# Nanobody variants against succinate-semialdehyde dehydrogenase

The nanobody covers a largely helical surface of succinate-semialdehyde dehydrogenase [NADP+] from Pseudomonadota, where leucine and alanine side chains lie among charged residues, next to the N-terminal segment. All structures and outcomes described here are computed predictions, and none is measured.

Target sequence: METVANFIHGECVTGSGQRIQAIFNPATGEQIRQVVMSTAQETERAIAAAQQAFAAWSRQSPLKRARVLFRFKALLEQNMDSLARLVSEEHGKVYSDAVGELTRGLEVVEFACGIPHLQKGEHSANVGTGVDSHSLMQPLGVCAGVTPFNFPAMVPMWMFPIALATGNTFVLKPSEKDPSLPLALAKLLKEAGLPDGVFNVVQGDKEAVDVLLTDPRVQAVSFVGSTPIAEYIYQTASAHGKRCQALAGRKTTAF

Starting nanobody: QVQLVESGGGLVQAGDSLTLSCAASGRTFSLNAMGWFRQHPGKEREFVASINWTGDSTYYADSVKGRFTISRDDVKNMVYLQMNSLKPEDTAVYYCAASDNIFAGRISELKNYWGQGTQVTVSS

Folding the sequences together gives this model.
């Protein structure tokens, strides 16, 4: 039985925890894979990798960061069929809906590729006023995302590309029900030239999420999911001084 | 165009080691299962080894288990076959193969792309 790994410091790492969850193909009802629920310690290792990568990544020029994202966009386009089949296999949506989800996510990657030009335009506009007002997007540090079952590709792709383009590092905790697509995204990011530790994936459930919400190294948390979980995440992250965006209370709508 | 190109074959003596490499071009295979097959003179191709897309599941024919190791480097778009304790029975043309499917760890699913092959000859 194939096990969906974590992605920590540029490597696929099989989880060492004892809790294993089956992954099913909803169309066939058959178990196709399994996933290990990551421990708090494994989650802390992913956060440490992201923190260690932050200094170099945040000091990289915006143009060089964008070039990684351009290569990532090209790899996503090249691999659309494989990615869409992966979404369909674990989520159960039809192939065309999976392509549509990925296409909407690609639009955000394309936007993130343009961030250096936007920053350059803002600087040029402000220089002529005689008041030094740099509209510099300052990286925060380690950002985390917790994403739902219903959009295993689109919702993560709403979160991490912009964070990475602006110089942040990232730890993603995808839904344990369809975790393979985010792992594929991580592998393509590394192939695109993203330095090790800049993007990490931790498979798991509440134990992993609680670490992301409470670890002082995590500066920001994004969440999309159910209302009770969004309230918990917002309250817990805010209590630990983190910037938090939690979207909830209904079916997630596409942009 | 998509190509798989094997290298590292040659003439060796029984008991020697040899490393085969497979360079993929024209697309990435980081999201694909990869494998090795071989063809003895006058026979059909037979399965040797396969590796899944993450590298953490590997499969081997009984005749090579414990002697051969498959590995991959997705950044370089490469697949390797380390062949230790070579026997005259290992003499064959070795082919790199890839699947269109992401999670194809089985022989029947590794037949979408083929390399041209590299000769390995093991003398007594």
């Amino acid at each position: 039985m194939e096990t969906v790994a974590n992605f920590i410091h540029g490597e696929c790492v099989t989880g060492s925890g004892q809790r294993i969850q089956a992954i099913f193909n909803p169309a066939t009802g058959e178990q196709i894979r399994q996933v290990v629920m990551s421990t708090a310690q494994e989650t802390e290792r992913a956060i440490a990798a992201a923190q260690q990568a932050f200094a170099a990544w945040s000091r990289q020029s915006p143009l060089k960061r964008a070039r990684v994202l351009f290569r990532f966009k090209a790899l996503l386009e090249q691999n659309m069929d494989s990615l869409a089949r992966l979404v369909s296999e674990e989520h159960g949506k039809v192939y065309s809906d999976a392509v549509g989800e990925l296409t909407r996510g690609l639009e955000v990657v394309e936007f993130a590729c343009g961030i250096p030009h936007l920053q350059k335009g803002e600087h040029s506009a402000n220089v002529g006023t005689g008041v030094d007002s740099h509209s510099l997007m300052q990286p925060l540090g380690v950002c985390a995302g917790v994403t739902p079952f219903n959009f295993p590709a689109m919702v993560p792709m709403w979160m991490f590309p912009i964070a990475l383009a602006t110089g942040n590092t990232f730890v993603l905790k995808p839904s344990e029900k369809d975790p393979s697509l985010p792992l594929a995204l991580a592998k393509l990011l590394k192939e695109a030239g993203l330095p090790d530790g800049v993007f990490n994936v931790v498979q798991g459930d509440k134990e992993a999420v609680d670490v992301l919400l409470t670890d002082p190294r995590v500066q920001a948390v994004s969440f999309v999911g159910s209302t009770p979980i969004a309230e918990y995440i917002y309250q817990t992250a805010s209590a630990h001084g983190k910037r938090c965006q939690a979207l909830a209370g209904r079916k997630t709508t596409a942009f | 165009q998509v190509q798989l190109v094997e290298s590292g074959g040659g003439l060796v003596q029984a008991g020697d080691s040899l490393t085969l490499s497979c360079a993929a071009s024209g697309r990435t295979f980081s999201l694909n299962a990869m494998g090795w097959f071989r063809q003895h003179p006058g026979k059909e191709r037979e399965f040797v080894a396969s590796i899944n897309w993450t590298g953490d599941s590997t499969y081997y024919a009984d005749s090579v288990k414990g002697r051969f190791t498959i590995s991959r480097d997705d950044v370089k778009n490469m697949v390797y076959l380390q062949m230790n304790s070579l026997k005259p029975e290992d003499t064959a043309v070795y082919y790199c193969a890839a699947s269109d499917n992401i999670f194809a760890g089985r022989i029947s699913e590794l037949k979408n792309y083929w390399g041209q092959g590299t000769q390995v000859t093991v003398s007594s």

Numbering is sequential along each chain and follows no antibody scheme. Initially, binder Leu31 (CDR1) and Trp53 (CDR2) pack around target Ala184, the CDR3 loop covers target Leu86, and framework Asp74 forms a salt bridge with target Lys187. Each variant is built from and compared with the template, the best design so far.

## 1. Positions 56, 100 and 103

Mutating aspartate 56 to serine, aspartate 100 to leucine and phenylalanine 103 to tyrosine is predicted to be helpful. Ser56 in CDR2 removes a negative charge near target Glu2. In CDR3, Leu100 stays peripheral, while Tyr103 keeps target Glu2 but loses Arg33 and Leu86. Reduced repulsion may contribute, although no mutation is tested alone. This variant becomes the template.

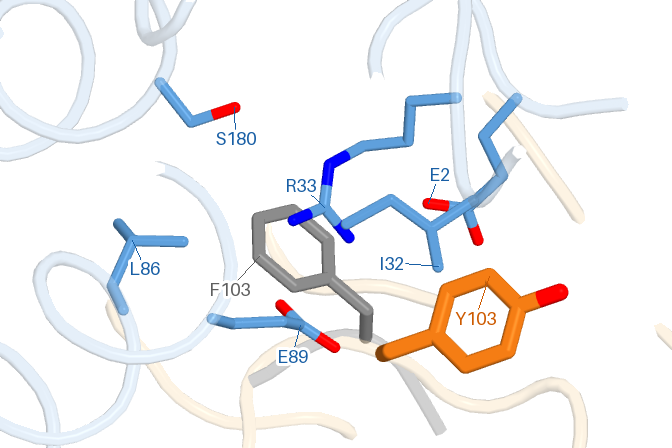
Phenylalanine 103 to tyrosine, with the old side chain gray, the new one orange and target residues, including Glu2, Arg33 and Leu86, blue. These views use one predicted model apiece and draw its polar contacts as dashes; some don't hold up in repeat predictions, and the text doesn't count them.

## 2. Positions 30, 53 and 102

The variant combining serine 30 to valine, tryptophan 53 to phenylalanine and isoleucine 102 to phenylalanine ranks far worse. It yields no reliable complex. Valine cannot reproduce the hydrogen bond from binder Ser30 to target Glu191, a possible cost, but two hydrophobic contact residues also change.

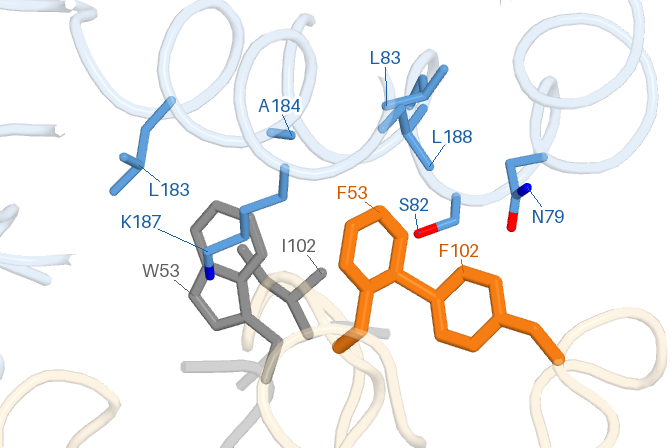
Tryptophan 53 and isoleucine 102 to phenylalanine, with target Leu83, Leu183 and Ala184.

## 3. Positions 30 and 54

The calculation strongly disfavors serine 30 to tyrosine with threonine 54 to phenylalanine. The template's small side chains meet target Glu191 and Cys12, respectively. Aromatic rings may crowd these sites, though the variant's placement is too uncertain to tell.

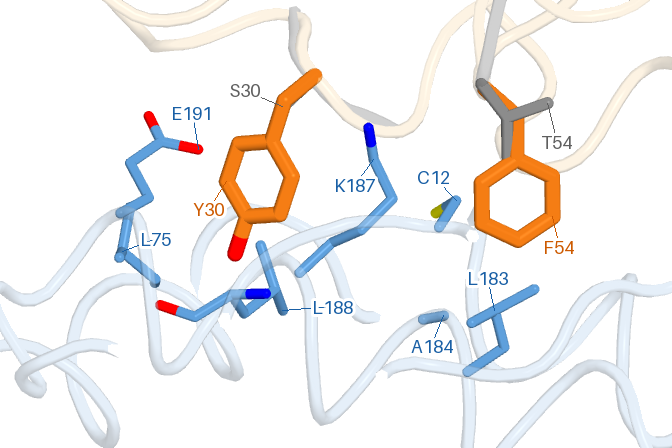
Serine 30 to tyrosine and threonine 54 to phenylalanine, overlaid on the template's pose near target Glu191 and Cys12.

## 4. Positions 31, 54, 102 and 103

With leucine 31 to valine, threonine 54 to arginine, isoleucine 102 to valine and tyrosine 103 to phenylalanine, the variant greatly underperforms in silico. No dependable binding mode emerges. Binder Leu31 normally reaches target Leu83, Ala184 and Leu188, and binder Ile102 reaches Leu86. Shorter valines may underfill this nonpolar surface, while arginine adds bulk and charge beside target Cys12.

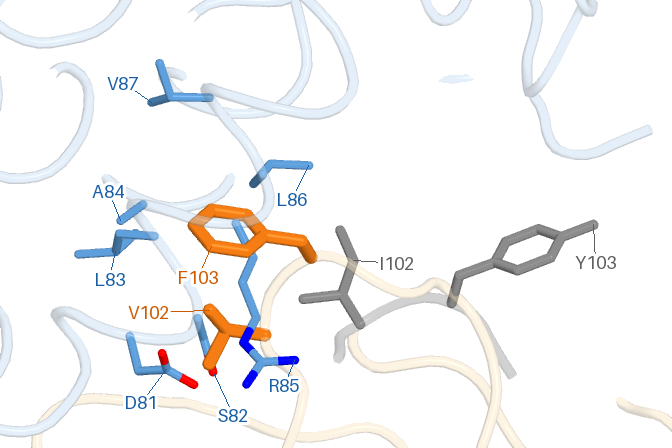
Tyrosine 103 to phenylalanine and isoleucine 102 to valine, overlaid on the template's pose near target Ser82 and Leu86.

## 5. Positions 53, 54, 103 and 109

Together, tryptophan 53 to leucine, threonine 54 to arginine, tyrosine 103 to phenylalanine and glutamate 109 to aspartate are predicted to be very harmful. The nanobody cannot be placed reliably. Leucine may cover target Leu183, Ala184 and Lys187 less well than a broad ring, but binder Arg54 and Phe103, shared with variant 4, could also be responsible.

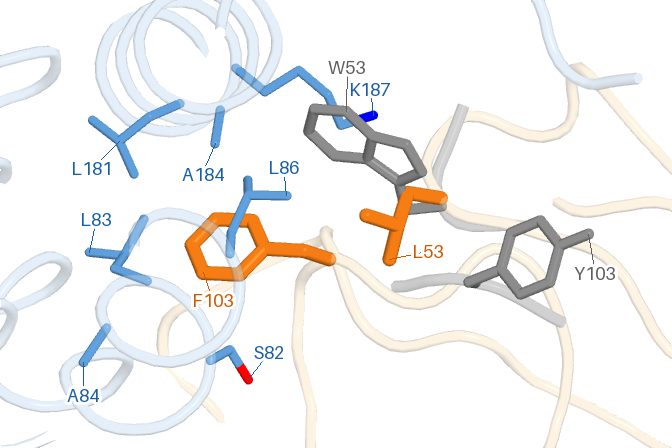
Tyrosine 103 to phenylalanine and tryptophan 53 to leucine, overlaid on the template's pose near target Leu86, Ala184 and Lys187.

## 6. Positions 56, 100, 102 and 107

Changing serine 56 to aspartate, leucine 100 to aspartate, isoleucine 102 to alanine and isoleucine 107 to leucine leaves the ranking about the same. Binder Ala102 only grazes target Leu86, and binder Asp100 approaches the like-charged target Asp81. New hydrogen bonds may compensate: binder Asp56, Tyr59 and Tyr103 engage target Thr14, Glu2 and Ser180, respectively. The template is retained.

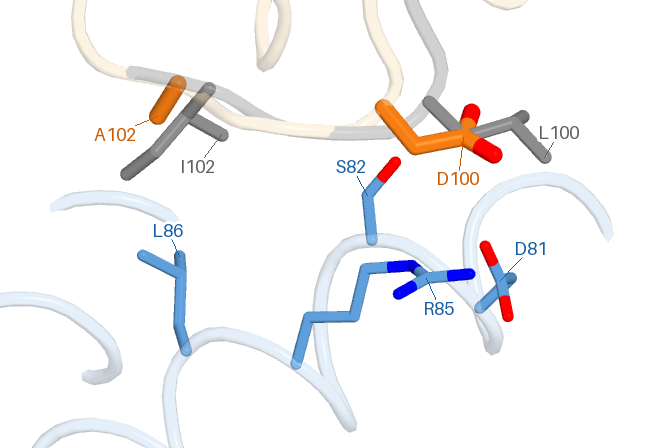
Leucine 100 to aspartate and isoleucine 102 to alanine, with target Asp81, Ser82 and Leu86.

## 7. Positions 53 and 102

Tryptophan 53 to phenylalanine with isoleucine 102 to phenylalanine outperforms the template in silico. Binder Phe53 preserves the packing against target Leu183, Ala184 and Lys187. Binder Phe102 extends beyond target Leu86 to Ser82, Leu83 and Ala184, suggesting that its ring fills the space between the helices more fully. Both mutations are carried forward. Variant 2 differs only by Val30, which is therefore the liability in that background.

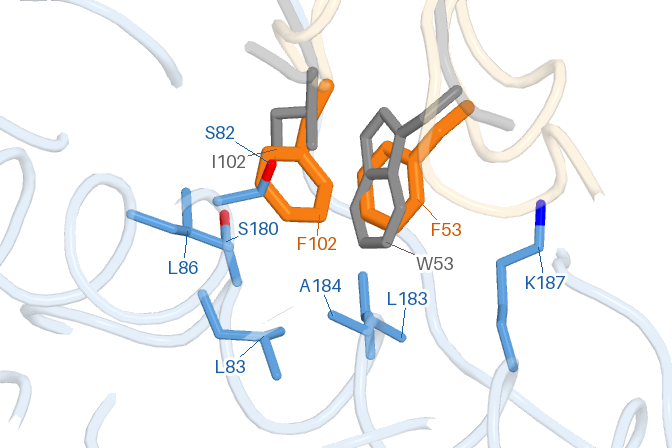
Tryptophan 53 and isoleucine 102 to phenylalanine, with target Leu83, Leu86, Ala184 and Lys187.

## 8. Positions 30 and 32

Pairing serine 30 to valine with asparagine 32 to glutamine ranks far worse. The modelled complex is unreliable. Binder Asn32 has no persistent target contact in the template, so loss of the Ser30 hydroxyl that bonds to target Glu191 may again matter in this setting.

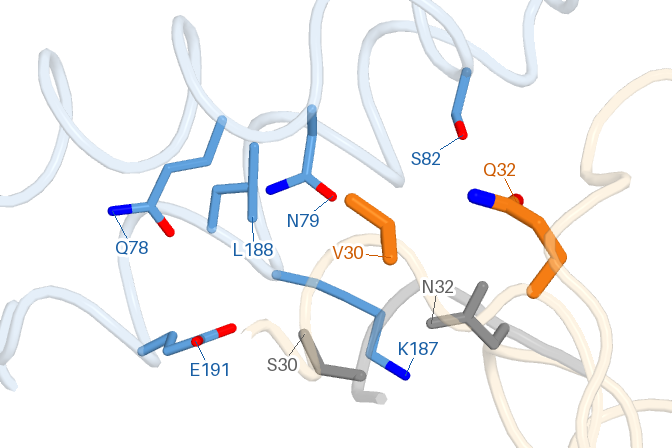
Serine 30 to valine and asparagine 32 to glutamine, overlaid on the template's pose near target Asn79, Lys187 and Glu191.

## 9. Positions 30, 32, 100 and 101

The calculation favors the combination of serine 30 to valine, asparagine 32 to glutamine, leucine 100 to aspartate and asparagine 101 to serine. Binder Val30 exchanges the hydrogen bond to target Glu191 for packing, and its backbone still bonds to Lys187. Binder Thr54 gains target Leu183.

Only the two CDR3 mutations separate this variant from variant 8, yet Asp100 merely brushes target Ser82 and Arg85, and Ser101 has no stable partner. Direct contacts do not explain the reversal, which may reflect loop conformation. All four mutations enter the template.

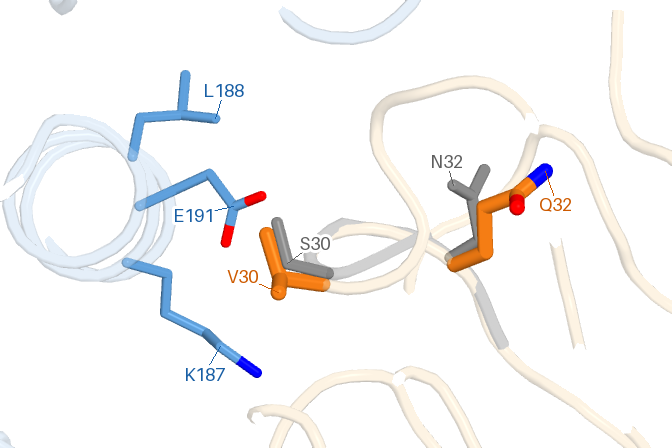
Serine 30 to valine and asparagine 32 to glutamine, with target Lys187, Leu188 and Glu191.

## 10. Positions 54 and 57

Threonine 54 to arginine plus serine 57 to alanine is strongly disfavored by the calculation. No trustworthy arrangement results. Arginine may fit poorly against target Cys12 and Leu183, and alanine lacks the hydroxyl of binder Ser57, a residue that hydrogen-bonds to target Glu2 and the Thr3 backbone.

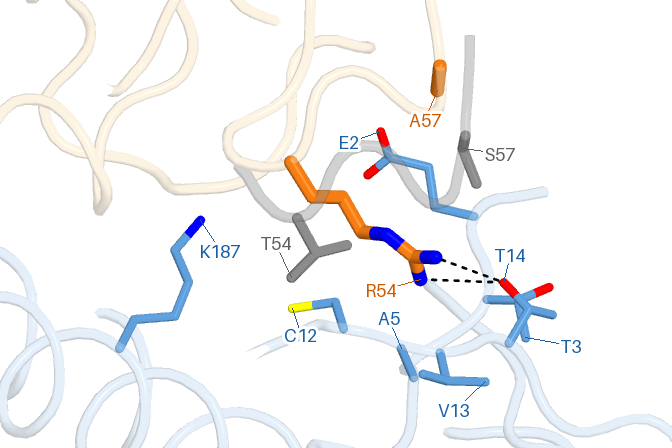
Threonine 54 to arginine and serine 57 to alanine, with target Glu2, Thr3 and Cys12.

## 11. Positions 53, 54, 57 and 100

A variant carrying phenylalanine 53 to tryptophan, threonine 54 to lysine, serine 57 to asparagine and aspartate 100 to tyrosine ranks far worse. Its orientation on the target is uncertain. Earlier templates accommodate Trp53, whereas Lys54 again brings a long cation to the nonpolar site at target Cys12 and Leu183. That mismatch is one possible cause among several.

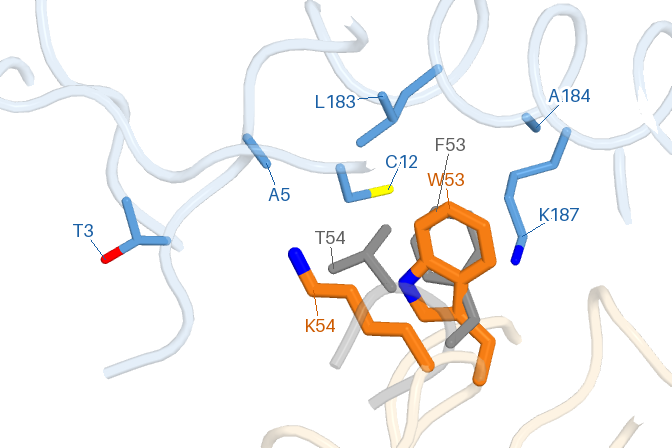
Phenylalanine 53 to tryptophan and threonine 54 to lysine, with target Cys12, Leu183 and Lys187.

## 12. Positions 56 and 103

Serine 56 to aspartate with tyrosine 103 to arginine underperforms by a wide margin in silico. Binder residue 56 loses its hydrogen bond to the target Thr3 backbone. Binder Arg103 rests against target Ile32, giving up the tyrosine's packing with Glu2 and Arg33 and its bond to Ser180. Either loss could matter, and target Arg33 may repel the new cation.

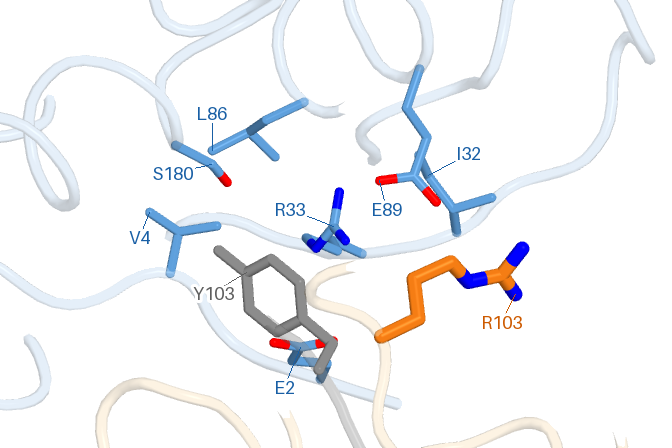
Tyrosine 103 to arginine, with target Glu2, Ile32, Arg33 and Ser180.

## 13. Positions 30 and 57

Mutating valine 30 to isoleucine and serine 57 to arginine is predicted to be very harmful. Binder Ile30 adds packing against target Lys187 and Leu188. Binder Arg57 still touches target Glu2, but the hydrogen bonds from positions 56 and 57 to the target's N-terminus disappear. Those losses may outweigh any benefit of the extra packing.

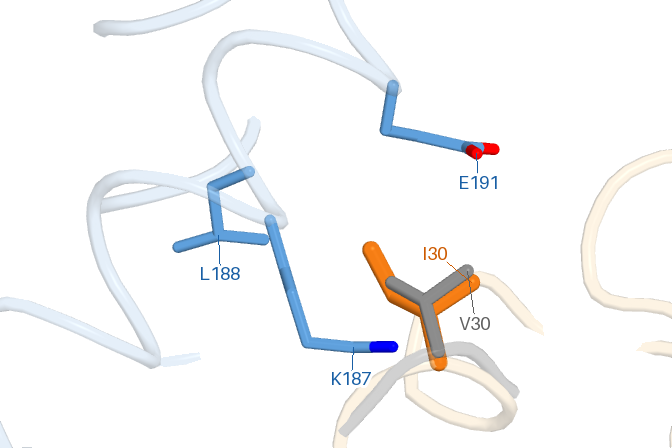
Valine 30 to isoleucine, with target Lys187, Leu188 and Glu191.

## 14. Positions 27 and 102

With arginine 27 to proline and phenylalanine 102 to histidine, the design ranks far worse. No convincing complex is found. The more polar histidine may suit target Leu83, Leu86 and Ala184 poorly. Proline, meanwhile, replaces a residue lying against target Gln78 and could distort CDR1.

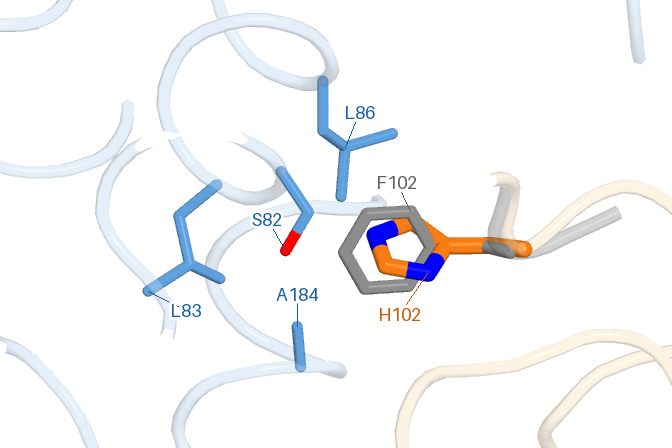
Phenylalanine 102 to histidine, overlaid on the template's pose near target Leu83, Leu86 and Ala184.

## 15. Positions 52 and 53

The calculation heavily disfavors asparagine 52 to threonine with phenylalanine 53 to tyrosine. Binder Thr52 touches target Glu2 without the former hydrogen bond, and binder Tyr53 loses target Ala184. Binder Ser57 also releases the target Thr3 backbone. The added ring hydroxyl may displace CDR2, although the branched threonine could do so too.

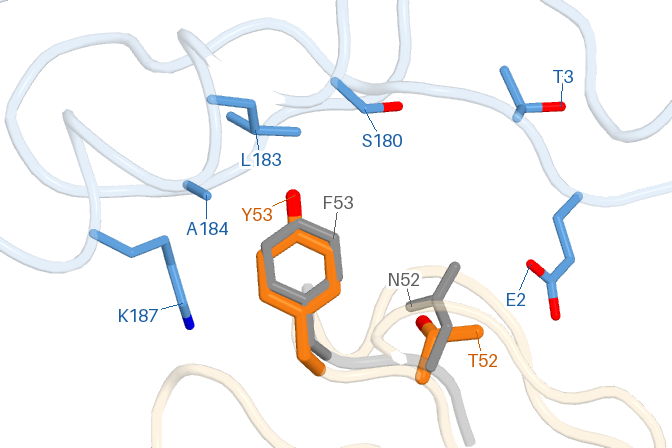
Phenylalanine 53 to tyrosine and asparagine 52 to threonine, with target Glu2, Leu183 and Ala184.

## 16. Positions 28, 52 and 103

Combining threonine 28 to tyrosine, asparagine 52 to valine and tyrosine 103 to arginine sharply underperforms in silico. The interface cannot be modelled with confidence. In the template, these residues contact target Asn79, Glu2 and Ser180, respectively. Arg103 recurs from variant 12, which casts suspicion on it without isolating its effect.

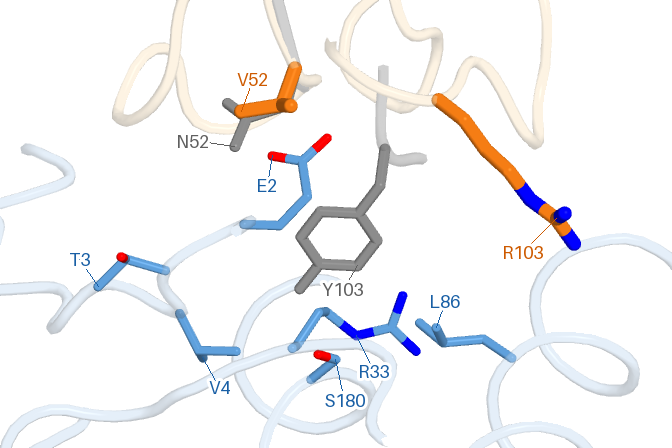
Tyrosine 103 to arginine and asparagine 52 to valine, overlaid on the template's pose near target Glu2, Arg33 and Ser180.

## 17. Positions 52 and 109

Asparagine 52 to aspartate with glutamate 109 to aspartate ranks better. Neither new residue contacts the target consistently, and several hydrogen bonds vanish, including those from binder positions 52 and 57 to target Glu2. The contacts offer no explanation for the gain. Both mutations are kept.

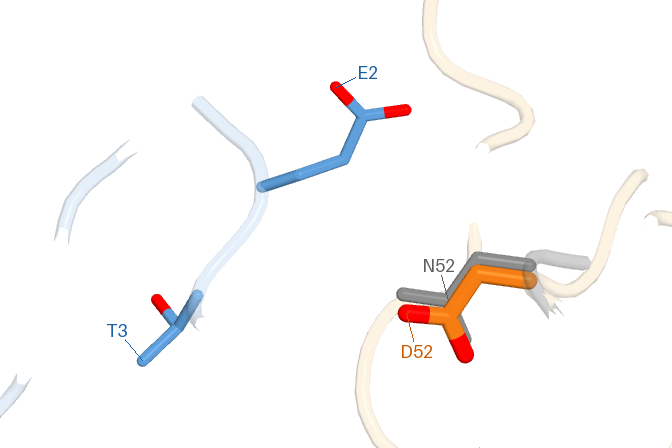
Asparagine 52 to aspartate, with target Glu2 and Thr3.

## Final design

Variant 17 is the best overall, ranking far above the starting nanobody with a confidently predicted interface. It differs from the start by Val30, Gln32, Asp52, Phe53, Ser56, Ser101, Phe102, Tyr103 and Asp109.

Final sequence: QVQLVESGGGLVQAGDSLTLSCAASGRTFVLQAMGWFRQHPGKEREFVASIDFTGSSTYYADSVKGRFTISRDDVKNMVYLQMNSLKPEDTAVYYCAASDSFYAGRISDLKNYWGQGTQVTVSS

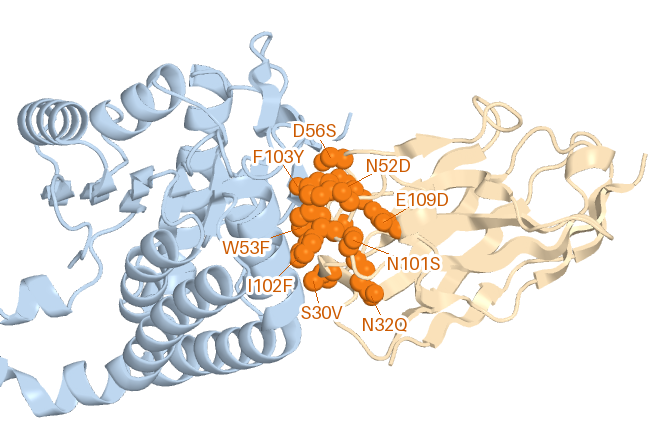
The final complex, with the target pale blue, the binder pale orange and side chains that differ from the start as orange spheres.

## What the target wants from a binder

The predictions favor a hydrophobic center, with binder Leu31, Phe53 and Phe102 converging on target Ala184 and the surrounding leucines. Polar contacts border it: binder Thr28 bonds to target Asn79, binder Asp74 pairs with target Lys187, and binder Tyr103 combines ring packing with a bond to target Ser180. Binder Ser57, Tyr59 and the backbone of Ala104 and Gly105 hold target Glu2 and Thr3.

The calculations also favor keeping compact, hydroxyl-bearing residues at binder positions 54 and 57. They disfavor variants with bulky or cationic residues there, arginine at 103, more polar rings in place of Phe53 or Phe102, or valine at 31, although each change is seen only alongside others. Position 30 depends on context: valine is disfavored with binder Leu100 and Asn101 but accepted with Asp100 and Ser101, so mutations at this edge are best evaluated together with CDR3.